The site on this tetratricopeptide repeat protein from an unclassified Myxococcus posed a problem of mixed chemistry. Its helices and loops set leucines, valines and a phenylalanine among charged and polar groups, so a binder had to cover greasy surface without stranding hydrogen-bonding partners. All structures and outcomes described here were predicted by computation, and none was measured.

Target sequence: MRLEREGQVDRAIDVLTRAIAQAPEAAVLYSKLALILVHQRKDYRRAVELLERAVALEPNHPVFQQNLLKVTGLAAASPGPRKEEKRGLFARLTGRRS

The starting binder was a nanobody, numbered here sequentially along its chain: QVQLVESGGALVQPGGSLRLSCAASGFTSSPTYVRWYRQAPGKEREWVAGMFAFSGSTSYEDSVKGRFTISRDDARNTVYLQMNSLKPEDTAVYYCNVASVDQYWGQGTQVTVSS

The two are predicted to dock like this:
């Protein structure tokens, strides 16, 4: 059961990745892939990258904006790589180059 | 208490330049993105420019590309919109929008380009 579900998730990720390659301006595809990564892999950093692409393609889309806010909050609350302390209002979440 | 204060709006001739500022205070977490919107008389508010916190990337509405630049000063918690080659159609109230946990808006600053 759990392994079958993991295989279905991997297939969904592959399908969406290929769909993005064929339609790189379809904002909804980035949002869909991001949400799968959030719910099924807890990969919040990759999901933020994808949601930024969705919001850049459709800046006024309320659902994409809301999802980006939510997932950014999950990334900030998650135990993971050290988050770089912001020196002000607007700082990057990326770490240093290793 | 979160507060956004825009400033720098003025009356300017076509072809002129202005720099708008959005000073932010009261935030307890880093923003997810910052944007500028504008609203001309009788029109709906429209997105103008944005900057994402994670990637640092910027984006612009087509009619302002090459003329407007969004930037920031992290030490002052301030976001800027540099507006060059201003046109009468740029006349509007300009609003700062910051997304951090929730959406936050300033009260706006008036830009008037007289022809």
């Amino acid at each position: 059961m759990r392994l079958e579900r993991e295989g279905q998730v991997d297939r969904a990720i592959d399908v969406l990745t290929r769909a993005i390659a064929q339609a790189p301006e379809a904002a909804v595809l980035y949002s869909k892939l991001a949400l799968i990564l959030v719910h099924q892999r807890k990969d919040y950093r990759r999901a933020v990258e994808l949601l930024e692409r969705a919001v850049a393609l459709e800046p006024n889309h309320p659902v994409f904006q809301q999802n980006l806010l939510k997932v950014t909050g999950l990334a900030a609350a998650s135990p993971g790589p050290r988050k770089e302390e912001k020196r002000g209002l607007f700082a990057r979440l990326t770490g240093r180059r290793s | 208490q979160v507060q956004l204060v825009e400033s720098g709006g003025a009356l300017v001739q076509p072809g002129g330049s202005l720099r708008l500022s959005c000073a932010a205070s009261g935030f307890t977490s880093s923003p997810t993105y910052v944007r500028w919107y504008r609203q001309a008389p009788g029109k709906e508010r429209e997105w103008v420019a944005g900057m994402f916190a994670f990637s640092g990337s910027t984006s612009y509405e087509d009619s302002v590309k090459g003329r407007f630049t969004i930037s920031r000063d992290d030490a002052r918690n301030t976001v800027y919109l540099q507006m060059n080659s201003l046109k009468p159609e740029d006349t509007a109230v300009y609003y700062c929008n910051v997304a951090s946990v929730d959406q936050y808006w300033g009260q706006g600053t008036q830009v008037t380009v007289s022809s």

In the starting model, the binder's CDR1 lay against target L68, L69, T72, L89 and F90, and its CDR2 against the helical stretch from V48 to A56. Framework residues reached target P59 and the G88–F90 segment. Each variant was built on the running best and compared with it.

S100→T, in CDR3, was predicted to be neutral for binding. Serine only grazed target L69, and threonine did the same despite its extra methyl group. The pose shifted, and binder F27 and N77 stopped packing against target L89, as did binder R35 against target P59. The starting design remained the running best.

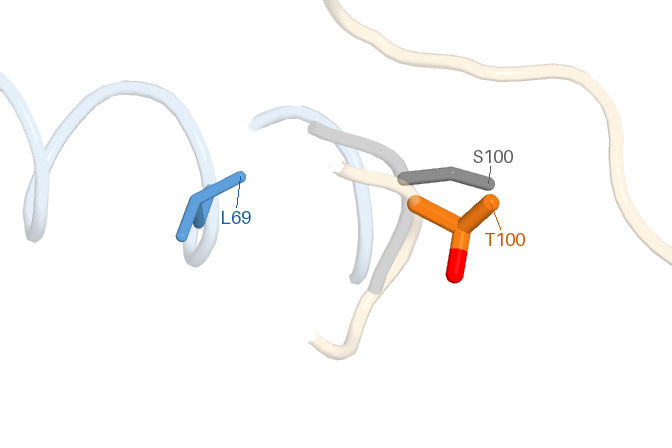
S100→T beside target L69, with the old side chain gray, the new one orange and target residues blue, as in every close-up. Here and below, any dashes link polar atoms that lie close in one sampled model; the text goes by what most predictions agree on, which may be fewer bonds.

With R35→S, in CDR1, predicted binding weakened. The arginine had rested on target P59 and donated a hydrogen bond to its backbone. Serine was probably too short to do either, although the variant gave no reliable pose in which to check this.

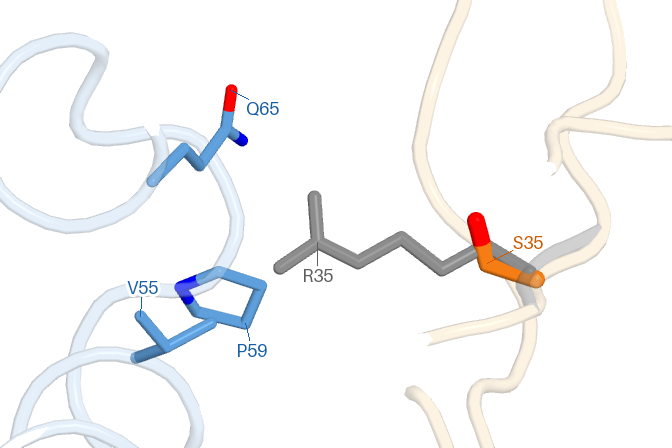
R35→S laid onto the earlier design's pose, with target V55, P59 and Q65.

For the Y33→E variant, also in CDR1, modelled binding deteriorated. The tyrosine had packed against target L68, whereas the glutamate variant could not be placed with confidence. Trading an aromatic ring for a carboxylate next to a leucine plausibly removed nonpolar contact and added the cost of stripping water from a charge.

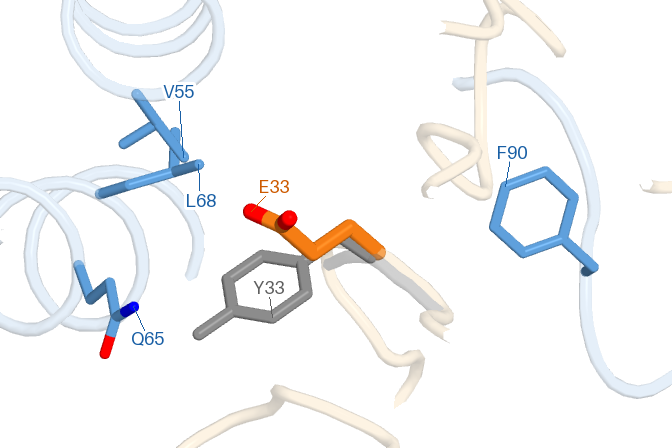
Y33→E laid onto the earlier design's pose, with target V55, Q65, L68 and F90.

Carrying F27→M in CDR1 and F52→H in CDR2, the binder was predicted to bind far worse than the running best. Binder F27 had touched target L89, while F52 had lain across target E52, V55, A56 and L68. A smaller, more polar histidine might have suited that largely nonpolar patch poorly, but no dependable pose emerged and the effects of the two mutations could not be separated.

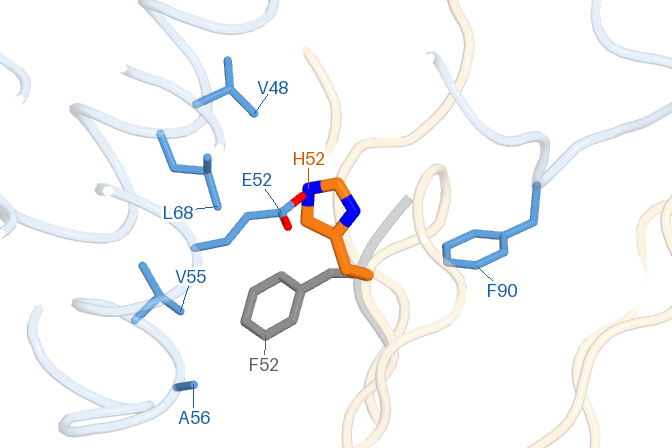
F52→H laid onto the earlier design's pose, with target V48, E52, V55, A56, L68 and F90.

Set against the running best, Y33→F held a large predicted advantage. The ring still packed against target L68, but the pose shifted. Binder R35 gained a hydrogen bond to target Q65 and gave up its packing on P59, binder R72 moved its packing from target F90 to L89, and binder F27 left L89. Together with the glutamate result, this suggested that position 33 preferred a wholly nonpolar side chain, perhaps because the tyrosine hydroxyl had been costly to bury. Y33→F was carried forward.

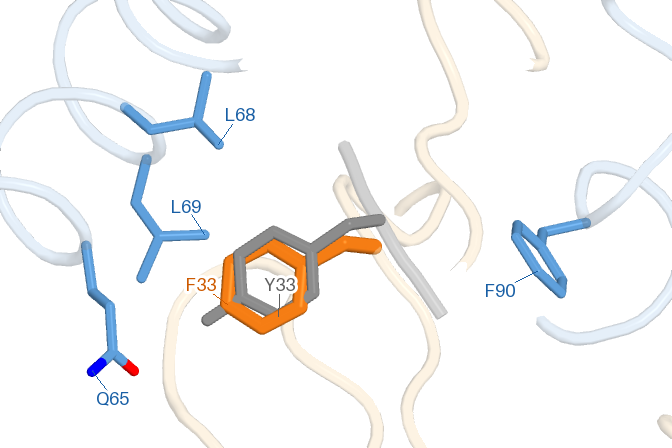
Y33→F with target Q65, L68, L69 and F90.

S29→F, in CDR1, was a large loss for predicted binding. The serine had made no consistent contact with the target, and the variant had no trustworthy pose, so contacts did not explain the result. The bulky ring may have crowded the interface or altered the loop's shape.

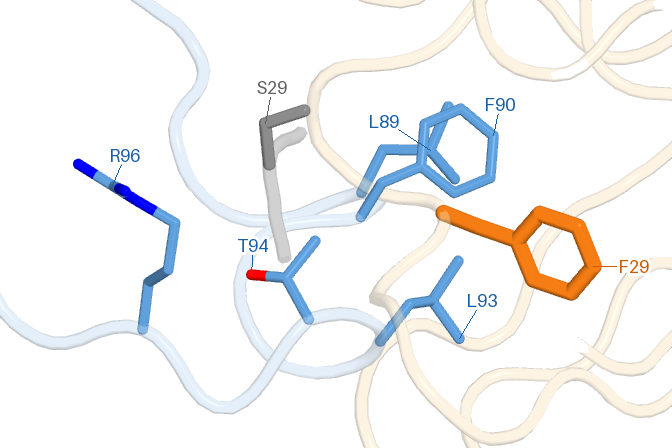
S29→F laid onto the earlier design's pose, with target L89, F90, L93, T94 and R96.

With F54→L and S59→G, both in CDR2, computed binding weakened sharply. The ring of binder F54 had lain along target R45, V48 and E49, with its backbone hydrogen-bonded to E52, while binder S59 had only brushed target A56. The variant's position was uncertain. Leucine may have covered less of the helix, or glycine may have loosened the binder's backbone, and neither was tried alone.

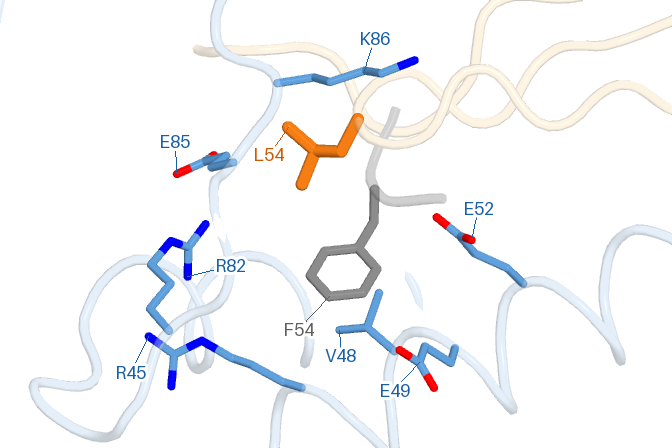
F54→L laid onto the earlier design's pose, with target R45, V48, E49, E52, R82, E85 and K86.

For the variant combining T28→S in CDR1 with F52→T in CDR2, predicted binding deteriorated greatly, and no pose was well supported. Binder T28 had lacked any stable target contact, whereas F52 had bridged target E52, V55, A56 and L68. Replacing that broad ring with a short, polar side chain was the likelier cause, though the pairing left this unproven.

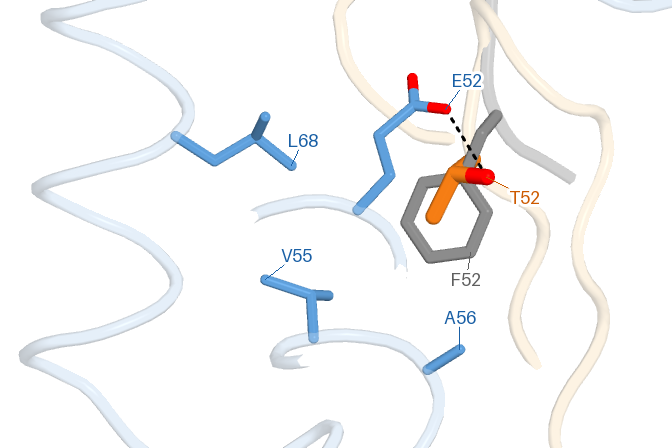
F52→T with target E52, V55, A56 and L68.

Carrying S100→T, now alongside F33, the binder was expected to bind much like the running best. Either side chain again made only glancing contact with target L69. The pose moved, separating binder R72 from target L89 and binder A99 from L69, and the mutation was not retained.

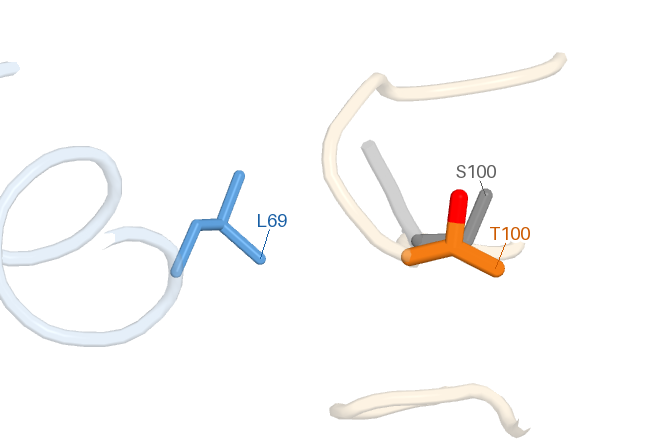
S100→T with target L69.

The comparison of S55→Y with the running best went heavily against the variant in predicted binding. This CDR2 serine had hydrogen-bonded to target E52 through both its backbone and its side chain. Tyrosine also bears a hydroxyl, but holds it much farther from the backbone, probably too far to reproduce that arrangement. The model did not settle on a convincing pose.

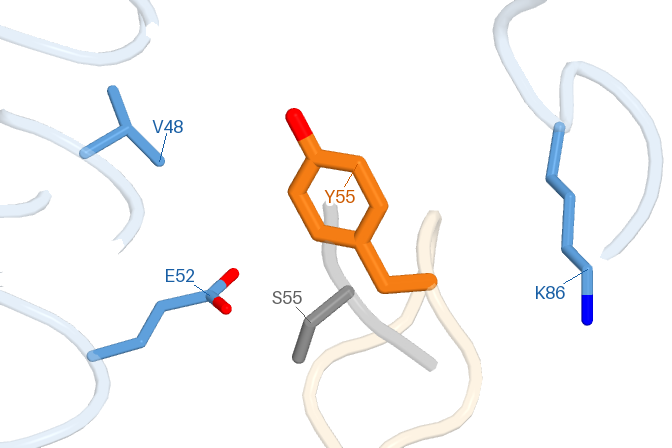
S55→Y laid onto the earlier design's pose, with target V48, E52 and K86.

T32→V in CDR1, combined with S100→T, was a predicted gain for binding. Valine kept the threonine's contacts with target L68, L69 and T72, T100 stayed at the margin of L69, and binder R72 lost its packing against target L89. Because S100→T alone had been neutral on this same background, the gain most likely came from V32. Valine has nearly the shape of threonine but carries a methyl in place of the hydroxyl, which should suit a pair of leucines. Both mutations entered the running best.

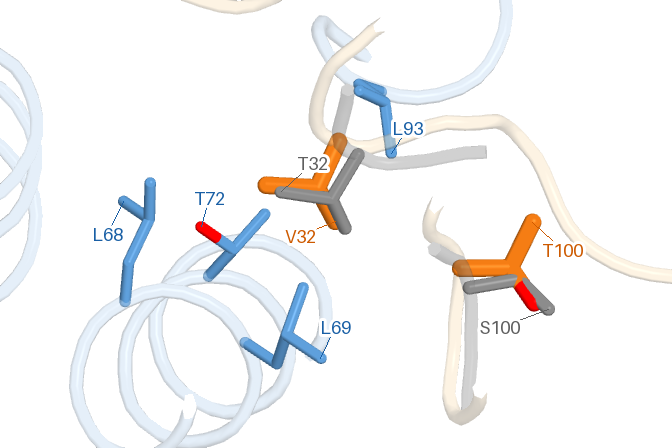
T32→V and S100→T with target L68, L69, T72 and L93.

With S55→K, modelled binding weakened. Lysine packed against target E49 and formed a salt bridge with it, but the serine's hydrogen bonds to target E52 disappeared. An ion pair at the end of a flexible side chain apparently did not repay that loss. As with tyrosine, the result pointed to a need for a short hydrogen-bonding group here.

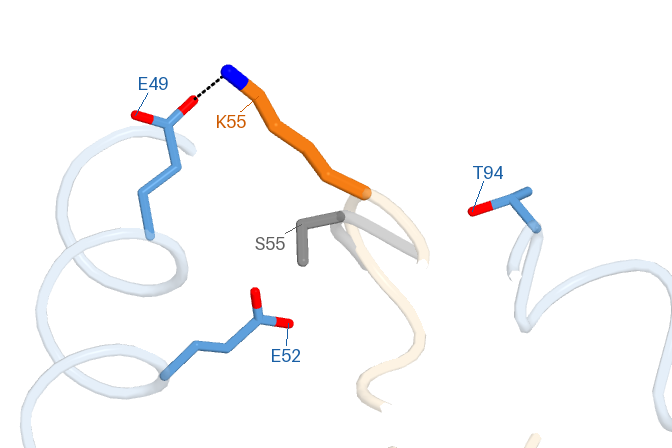
S55→K with target E49, E52 and T94.

For the F54→Y variant, predicted binding persisted essentially unchanged. Tyrosine kept the packing against target V48 and E49 and the backbone hydrogen bond to E52, though not the contact with R45. The charged surroundings may have accommodated a hydroxyl more readily than those of binder position 33. The running best kept F54.

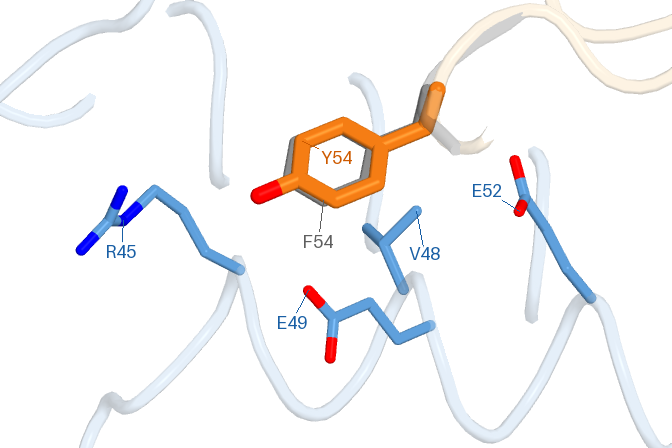
F54→Y with target R45, V48, E49 and E52.

Carrying Q103→D in CDR3, the binder was computed to bind far worse than the running best. The glutamine had hydrogen-bonded to target Q65, and the variant could not be positioned reliably. Aspartate is shorter, negatively charged and unable to donate a side-chain hydrogen bond, any of which could have broken the pairing of the amides.

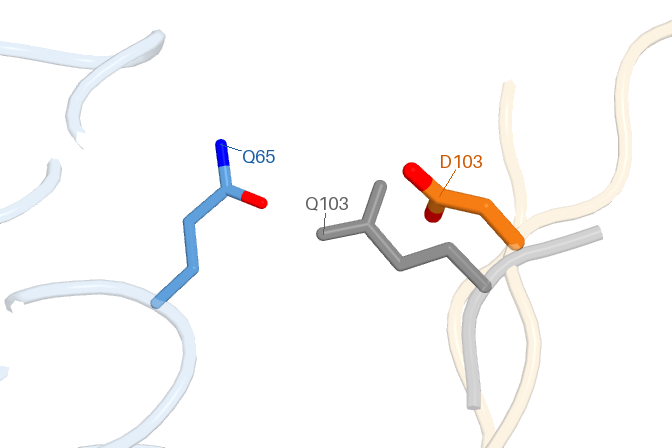
Q103→D with target Q65.

Between the running best and a variant with S59→N in CDR2 and T100→K in CDR3, the predicted advantage lay with the running best. Asparagine packed against target A56, which serine had only skimmed, and lysine remained as peripheral to target L69 as threonine had been. These contacts did not account for the decline, and it could not be assigned to either mutation.

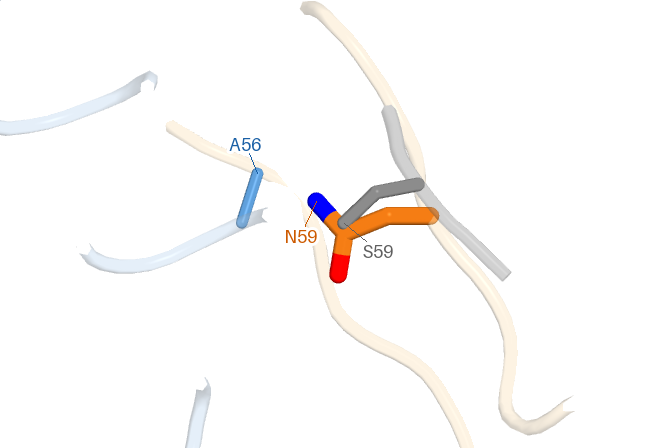
S59→N with target A56.

F52→L with A53→P, both in CDR2, was a large predicted loss and left the pose unresolved. Binder F52 had covered target E52, V55, A56 and L68, while A53 had lightly touched target E52 and L93. Leucine preserved nonpolar character but not the flat ring. Proline restricts the backbone and might have distorted the turn that presented F54 and S55, so either change could have been responsible.

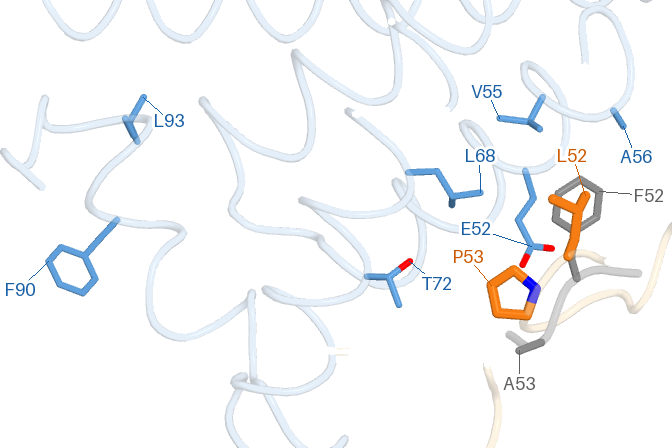
F52→L and A53→P with target E52, V55, A56, L68, T72, F90 and L93.

The best design overall carried T32→V, Y33→F and S100→T. It was predicted to bind far better than the starting nanobody, with moderate confidence in the modelled interface.

Its sequence was: QVQLVESGGALVQPGGSLRLSCAASGFTSSPVFVRWYRQAPGKEREWVAGMFAFSGSTSYEDSVKGRFTISRDDARNTVYLQMNSLKPEDTAVYYCNVATVDQYWGQGTQVTVSS

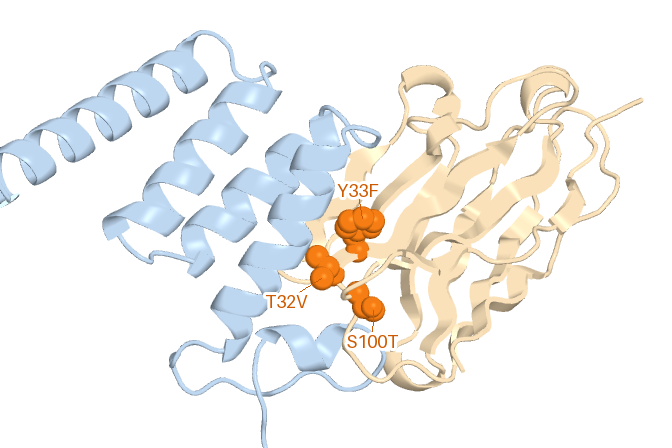
The whole final complex, with the target pale blue, the binder pale orange and the side chains that differ from the start as orange spheres.

The predictions favored nonpolar side chains against target L68 and L69, with phenylalanine at binder position 33 and, by inference, valine at 32. In CDR2 they favored an aromatic ring at 54, either phenylalanine or tyrosine, along target V48 and E49. They also supported keeping F52 over target V55, A56 and L68, although every replacement there came with a second mutation. Binder P31, V34, R72 and V79 enclosed target F90 in the final model but were never varied.

The favored polar residues were those of the right length for their partners: binder S55 for target E52, R35 for the P59 backbone and Q65, and Q103 for Q65. Position 100 accepted serine or threonine. The predictions argued against a hydroxyl or carboxylate at 33, a bulky ring at 29, long side chains at 55 even when they gained a salt bridge, and shorter replacements such as serine at 35 or aspartate at 103.